The starting design is a 121-residue nanobody that sits against a largely helical face of its target, an iron-only hydrogenase system regulator from Eubacteriales. All structures and binding effects described here are inferred by computation, not observed.

Target sequence: MSAEVENRIAVISIIIEELKNAGRINELLSENAEHIIGRMGIPHRHRDLSIICIVLDAPMDVVSSLSGKIGMIDGVTSKTVTGKKSYKNQKPF

Starting nanobody: QVQLQESGGGLVQPGGSLRLSCAASGRLSSDYYVSWFRQAPGKEREFVAVANRRATKTFYADSVQGRFTVSRDDAKNTVYLQMNSLKPEDTAVYYCAIEDRSGGRIISTYWGQGTQVTVSA

Modelled complex:
Amino acid sequence: MSAEVENRIAVISIIIEELKNAGRINELLSENAEHIIGRMGIPHRHRDLSIICIVLDAPMDVVSSLSGKIGMIDGVTSKTVTGKKSYKNQKPF
Amino acid sequence: QVQLQESGGGLVQPGGSLRLSCAASGRLSSDYYVSWFRQAPGKEREFVAVANRRATKTFYADSVQGRFTVSRDDAKNTVYLQMNSLKPEDTAVYYCAIEDRSGGRIISTYWGQGTQVTVSA
């Protein structure tokens, strides 16, 4: 990646309907934990599914790659919304 | 250290096909992702496709879905991007990237040098 990378804000909504694949989702999120600024999870056991929403502050390459890796998992539905504004890669504090 | 080399780019007419190759040398773990990105002049680099190590699971950007296919050759440790029904909008430098992983952690991300694809009427 280049030394001058700009970040975007993105939201990924994930519905896991084949819970055997939840472990793979959690691995992907853990691998990108440094870019996740918010996360909500609902284990909806009544219907044997789980719902996850994450908020990212990350380069678009990272957002796109994570979205694609999630999208290739069977029994998972996801959608990614990306903000239009870019931010210079600097500490949030 | 892992080195990646893309090849197979060139000049092609609209509607034509090209197959890009990404050859990896060096040691990779048993668990990695291969991705393709592209960058047109004056534009941000954009995602094209991602696959797991064996290319049994894949995902494509909407702009290439149904036209591009990732595959691999186990014997050659090479991943391919088959590009069909090419359009002028596909003109870009194409990069492969490998995210090498172990134990649920990214060890390293490696990038190739890129290969030029030009689709011109």

Numbering runs sequentially along each chain, not by an antibody scheme. In the middle of the interface, the binder's Y33 (CDR1), V50 and F59 (CDR2) cover a patch formed by target L28, G68, K69, G71 and M72. Around them, binder K57, E99 and R101 form salt bridges with target D74, K69 and the E27/E31 pair, respectively. The framework also takes part: F37 and R45 meet target D61, F47 rests on target S64, and E44 pairs with target R8.

## Round 1: Y33F

With Y33F, predicted affinity is lower than for the starting design. The binder's tyrosine lies against target L28, K69 and M72, and phenylalanine keeps the ring while dropping the hydroxyl. The variant cannot be placed reliably, and the old contacts do not explain why so small a change hurts.

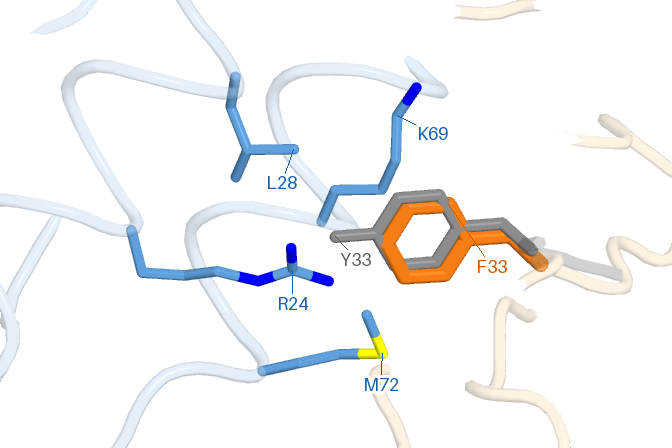
Y33F beside target R24, L28, K69 and M72, with the old side chain gray, the new one orange and target residues blue. Here and below, any dashes link polar atoms that lie close in one sampled model; the text counts only contacts that most of the models share.

## Round 2: V50Q

V50Q also lowers predicted affinity. The binder's valine sits over target G68, K69 and M72. Glutamine is longer and needs hydrogen-bond partners, so it probably suits this close, mostly nonpolar contact poorly, though its placement is uncertain.

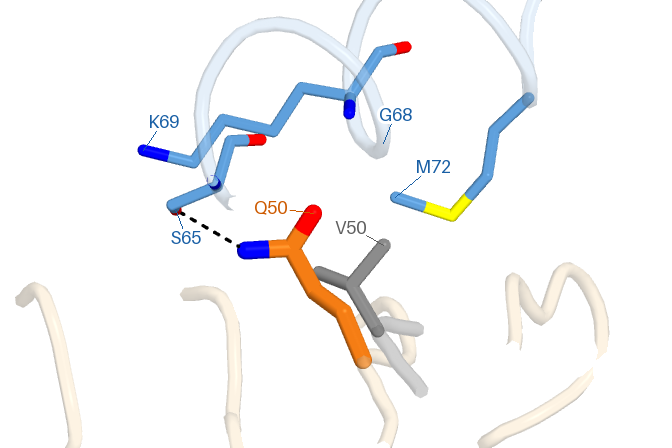
V50Q with target S65, G68, K69 and M72.

## Round 3: F59T+E99N

Predicted affinity is much lower for F59T+E99N. The binder gives up both the ring covering target G68, G71 and M72 and the charge that pairs with target K69. No dependable complex emerges, and either loss could be responsible.

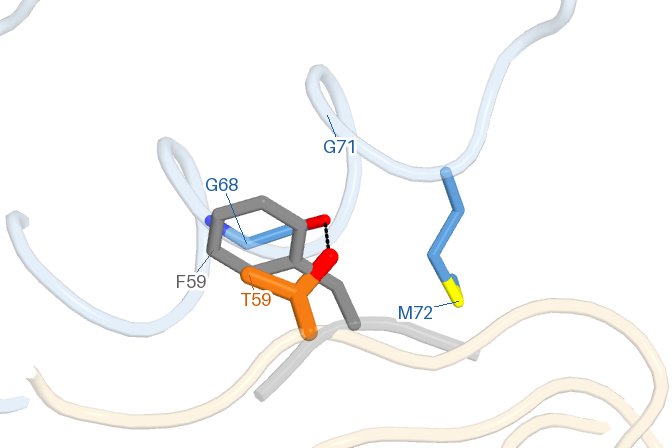
F59T with target G68, G71 and M72.

## Round 4: S35K+G104V

S35K+G104V comes out lower in predicted affinity. Binder S35 only grazes target S65, as G104 in CDR3 does target E27 and E31. There may be little room for larger side chains here, but the variant's position is too uncertain to show a clash.

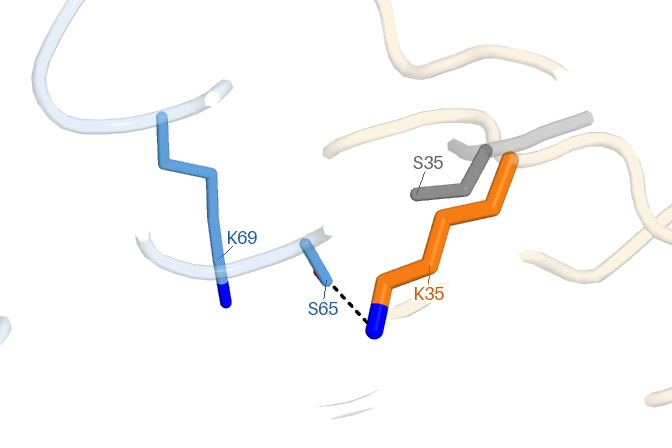
S35K near target S65 and K69.

## Round 5: R105D+I106L

The CDR3 pair R105D+I106L lowers predicted affinity. Beforehand, binder I106 rests on target E31 and R105 just brushes it. Aspartate would bring negative charge toward that acid, and leucine branches differently from isoleucine, but without a trustworthy structure both explanations are guesses.

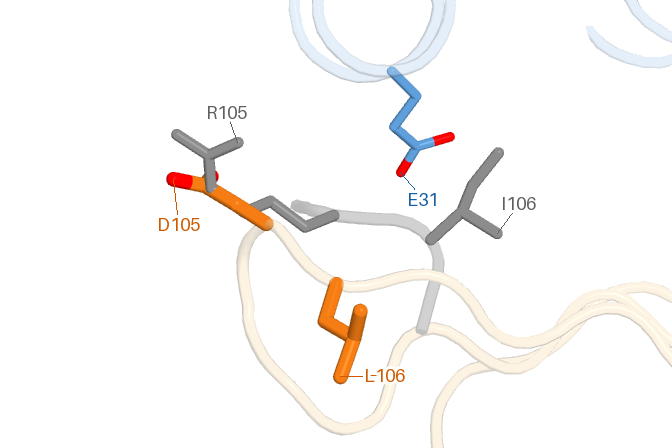
R105D+I106L near target E31, with the variant laid onto the earlier design's pose.

## Round 6: Y33L+R105Q

For Y33L+R105Q, predicted affinity is again lower. Leucine removes the binder's flat ring from target L28, K69 and M72, while glutamine removes a positive charge near target E31. The binding mode is unresolved, and the effects cannot be separated.

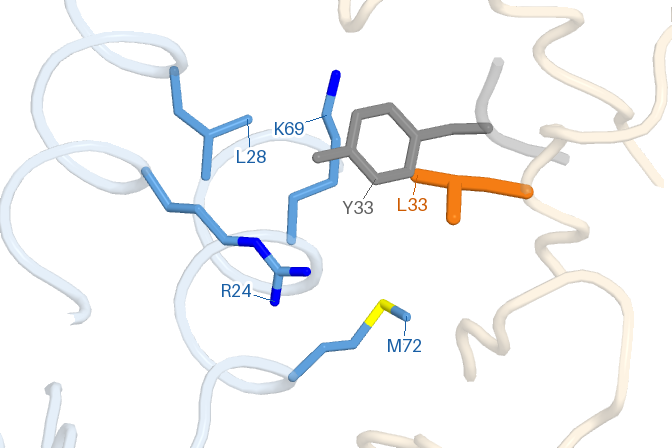
Y33L with target R24, L28, K69 and M72.

## Round 7: Y33V+E99D

Y33V+E99D gives lower predicted affinity. Valine is probably too short to cover target L28, K69 and M72 as tyrosine does, and aspartate shortens the binder's acidic partner for K69. No reliable arrangement shows which change matters.

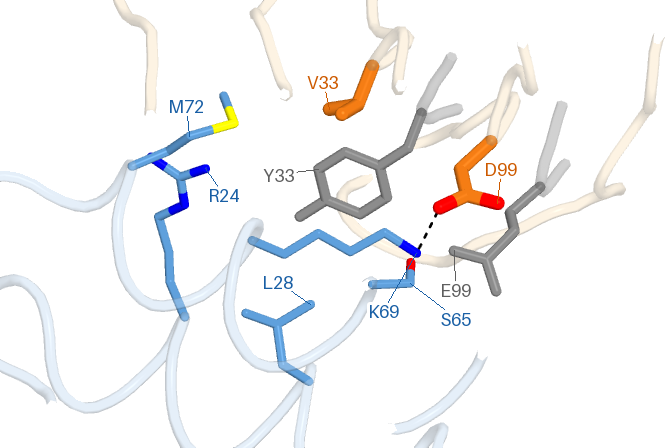
Y33V+E99D among target R24, L28, S65, K69 and M72.

## Round 8: Y33R

Y33R leaves predicted affinity much lower. It replaces the binder's aromatic ring with a flexible positive side chain near target K69 and R24. Repulsion and lost packing are plausible causes, although the variant finds no convincing placement.

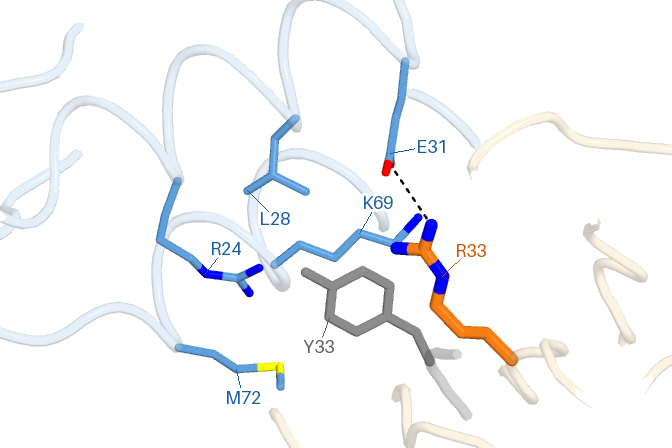
Y33R with target R24, L28, E31, K69 and M72.

## Round 9: K57S+F59L

With K57S+F59L, predicted affinity is far lower. Binder K57 leans on target M72 and pairs with D74 in a loop, while F59 covers the adjacent helix at G68, G71 and M72. The new geometry is uncertain, but losing charge and ring together probably weakens CDR2's hold.

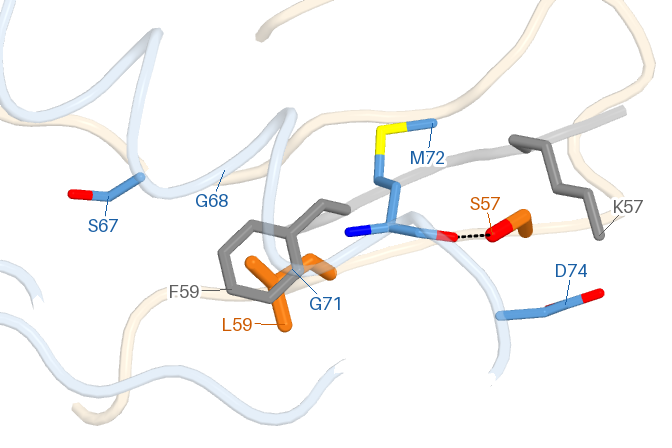
K57S+F59L with target S67, G68, G71, M72 and D74.

## Round 10: R101S

R101S alone makes predicted affinity much lower, so the starting design remains the running best. The binder's arginine bridges target E27 and E31, and without it the complex is poorly defined. Serine presumably offers neither the charge nor enough surface to replace those interactions.

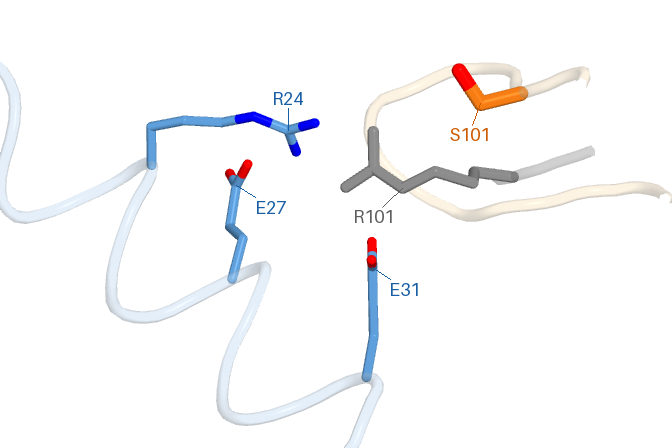
R101S facing target R24, E27 and E31.

## Round 11: N52G+G104K

Predicted affinity is much lower after N52G+G104K. The original binder residues make only glancing contact, N52 with target M72 and G104 with target E27 and E31, which hardly explains so large a loss. Adding one glycine and removing another may alter the loops, but no firm structure supports that idea.

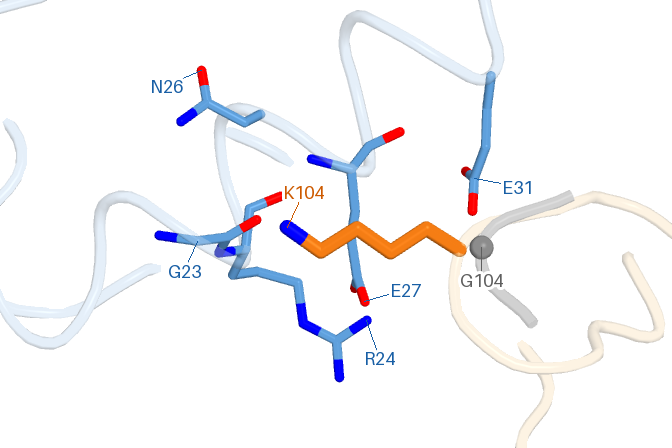
G104K near target G23, R24, N26, E27 and E31, with the variant laid onto the earlier design's pose.

## Round 12: E99D

E99D gives higher predicted affinity and becomes the running best. The binder's acid forms a salt bridge with target K69 both before and after. Aspartate is one methylene shorter and may hold that charge with less flexibility, though the contacts do not establish why it helps. The result points to Y33V as the liability in round 7.

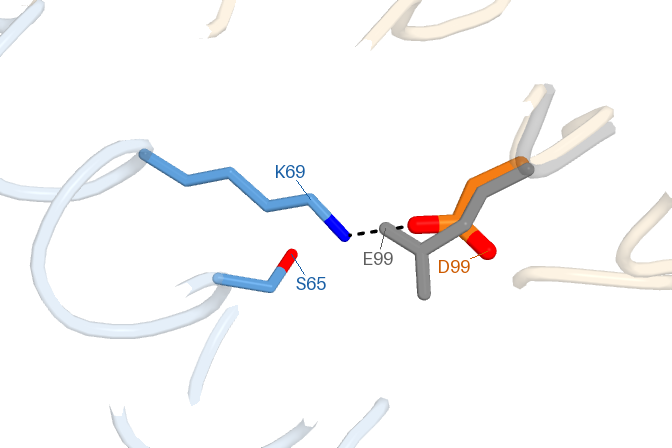
E99D with target S65 and K69.

## Round 13: V50Y+A51G

Added to the E99D design, V50Y+A51G makes predicted affinity much lower. Binder V50 fits against target G68, K69 and M72, while A51 scarcely reaches M72. Tyrosine may be too bulky and glycine may loosen the backbone, but the variant has no well-defined fit to inspect.

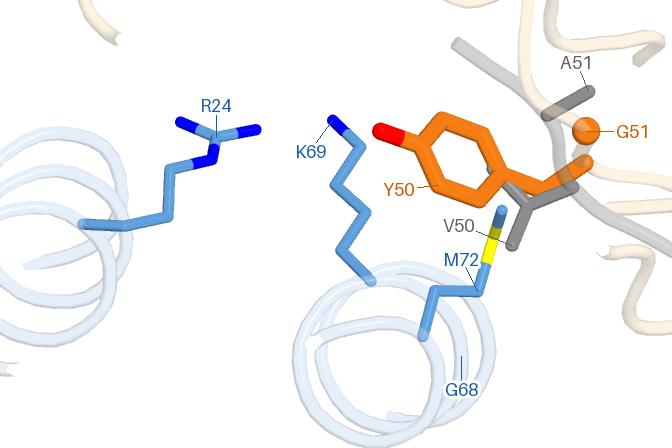
V50Y+A51G with target R24, G68, K69 and M72.

## Round 14: Y33F

Y33F, now in the presence of D99, lowers predicted affinity. In the running best, binder Y33 hydrogen-bonds to target R24 as well as touching L28, K69 and M72. Phenylalanine cannot make that bond, which may matter in this setting, although its own contacts remain undetermined.

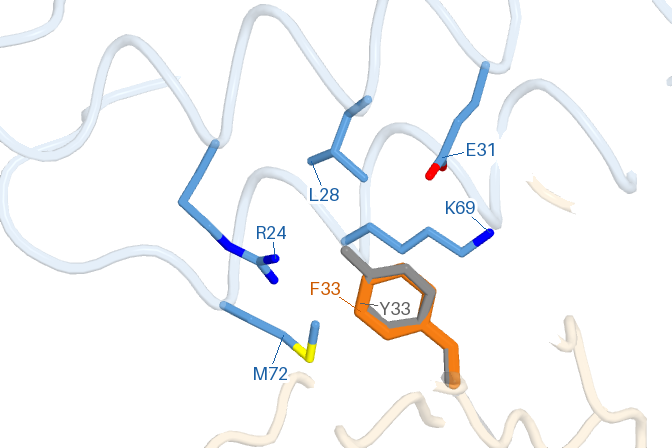
Y33F with target R24, L28, E31, K69 and M72.

## Round 15: F59L

Predicted affinity is far lower with F59L alone. The binder's ring lies over target G68 and G71, where the absence of side chains exposes the helix backbone. The variant cannot be positioned with confidence, but a flat ring probably covers this surface better than a branched side chain, which also fits rounds 3 and 9.

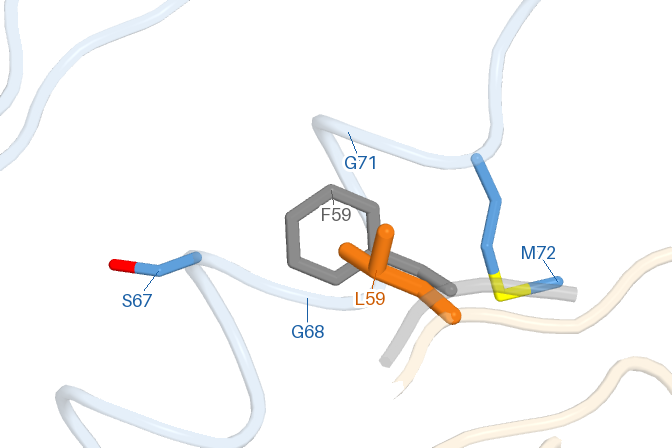
F59L over target S67, G68, G71 and M72.

## Round 16: Y33W+R101N

Y33W+R101N has much lower predicted affinity than the running best. Tryptophan enlarges the binder's ring beside target L28, K69 and M72. Asparagine removes a positive charge close to target R24, but also forfeits the salt bridges to E27 and E31. The resulting complex is uncertain, and neither edit can be singled out.

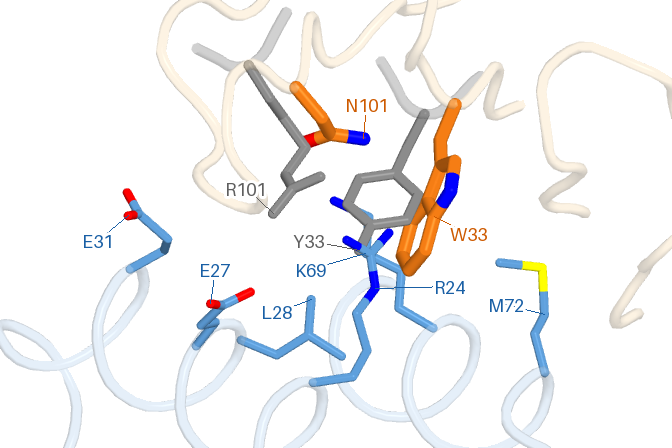
Y33W+R101N with target R24, E27, L28, E31, K69 and M72.

## Round 17: R101W+T109K

With R101W+T109K, predicted affinity is much higher, and both edits join E99D in the running best. Binder R101 pairs with target E27 and E31 but sits near the like-charged R24; W101 instead lies against R24, E27 and L28. Binder T109 has no steady contact, whereas K109 forms a salt bridge with target E31.

The pair seems to divide the work, with tryptophan supplying broad packing and lysine taking over the charge pairing, though neither is tested alone. Nearby, binder D31 gains a salt bridge to target R24, binder F37 and R105 pick up target S65 and E27, respectively, and binder Y33 loses contact with target L28.

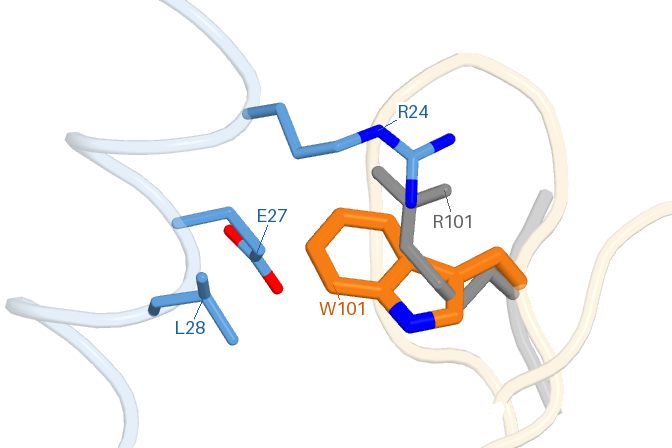
R101W with target R24, E27 and L28, with the old binder laid onto the new pose.

## Round 18: Y33F

On this background, Y33F gives higher predicted affinity and is kept. The binder's ring still rests against target R24, K69 and M72, without the hydrogen bond to R24. Perhaps the hydroxyl is dispensable now that binder D31 and W101 engage that arginine, unlike in rounds 1 and 14. The gain itself is not evident from the contacts, since binder V50 loses touch with target K69 and binder K109 comes near that same positive residue.

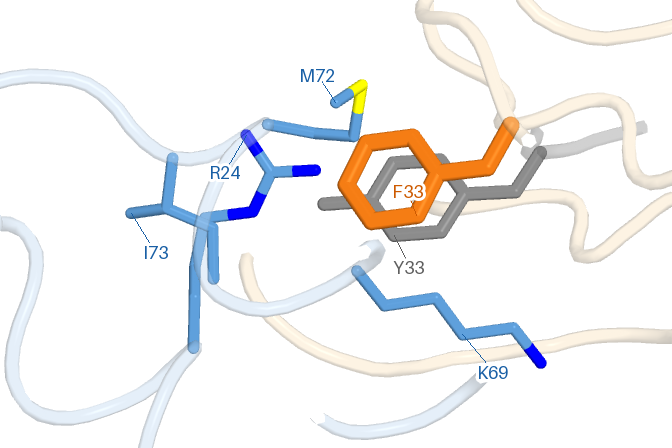
Y33F with target R24, K69, M72 and I73.

## The overall best design

The best design carries Y33F+E99D+R101W+T109K. Its predicted affinity is much higher than that of the start, and its interface is modelled with confidence.

Final nanobody: QVQLQESGGGLVQPGGSLRLSCAASGRLSSDYFVSWFRQAPGKEREFVAVANRRATKTFYADSVQGRFTVSRDDAKNTVYLQMNSLKPEDTAVYYCAIDDWSGGRIISKYWGQGTQVTVSA

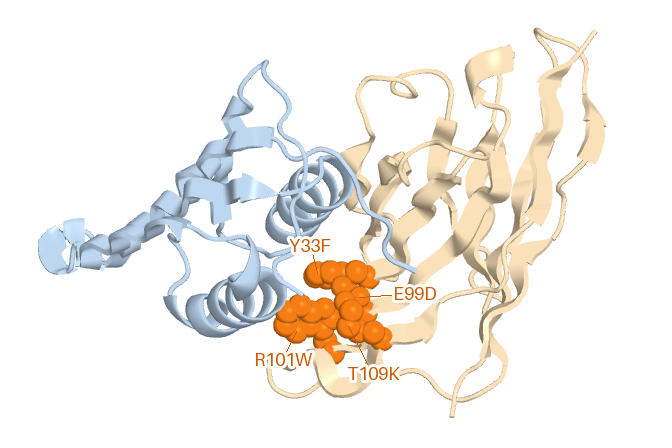
The whole final complex, with the target pale blue, the binder pale orange and side chains that differ from the start as orange spheres.

## What this target wants

The predictions favor aromatic packing on the target's helices. On the binder, that means phenylalanine at 59 over target G68, a compact valine at 50 against G68 and M72, and a six-membered ring at 33 against R24, K69 and M72. Tyrosine is preferred at 33 until W101 and K109 are present, and phenylalanine afterward, so a rejected edit can merit another look once its neighbours change.

They also favor complementary charges around that core: aspartate over glutamate at binder 99 for target K69, and lysine at 109 for target E31 in combination with tryptophan at 101. Binder D31, R45, K57 and R105 pair with target R24, D61, D74 and E27 in the final model, though their individual contributions are untested.

The single edits argue against positive charge at binder 33, a longer polar side chain at 50, losing the ring at 59, and shrinking 101 to serine. Enlarging binder S35, V50 or G104 also accompanies lower predicted affinity, but that evidence comes only from paired edits.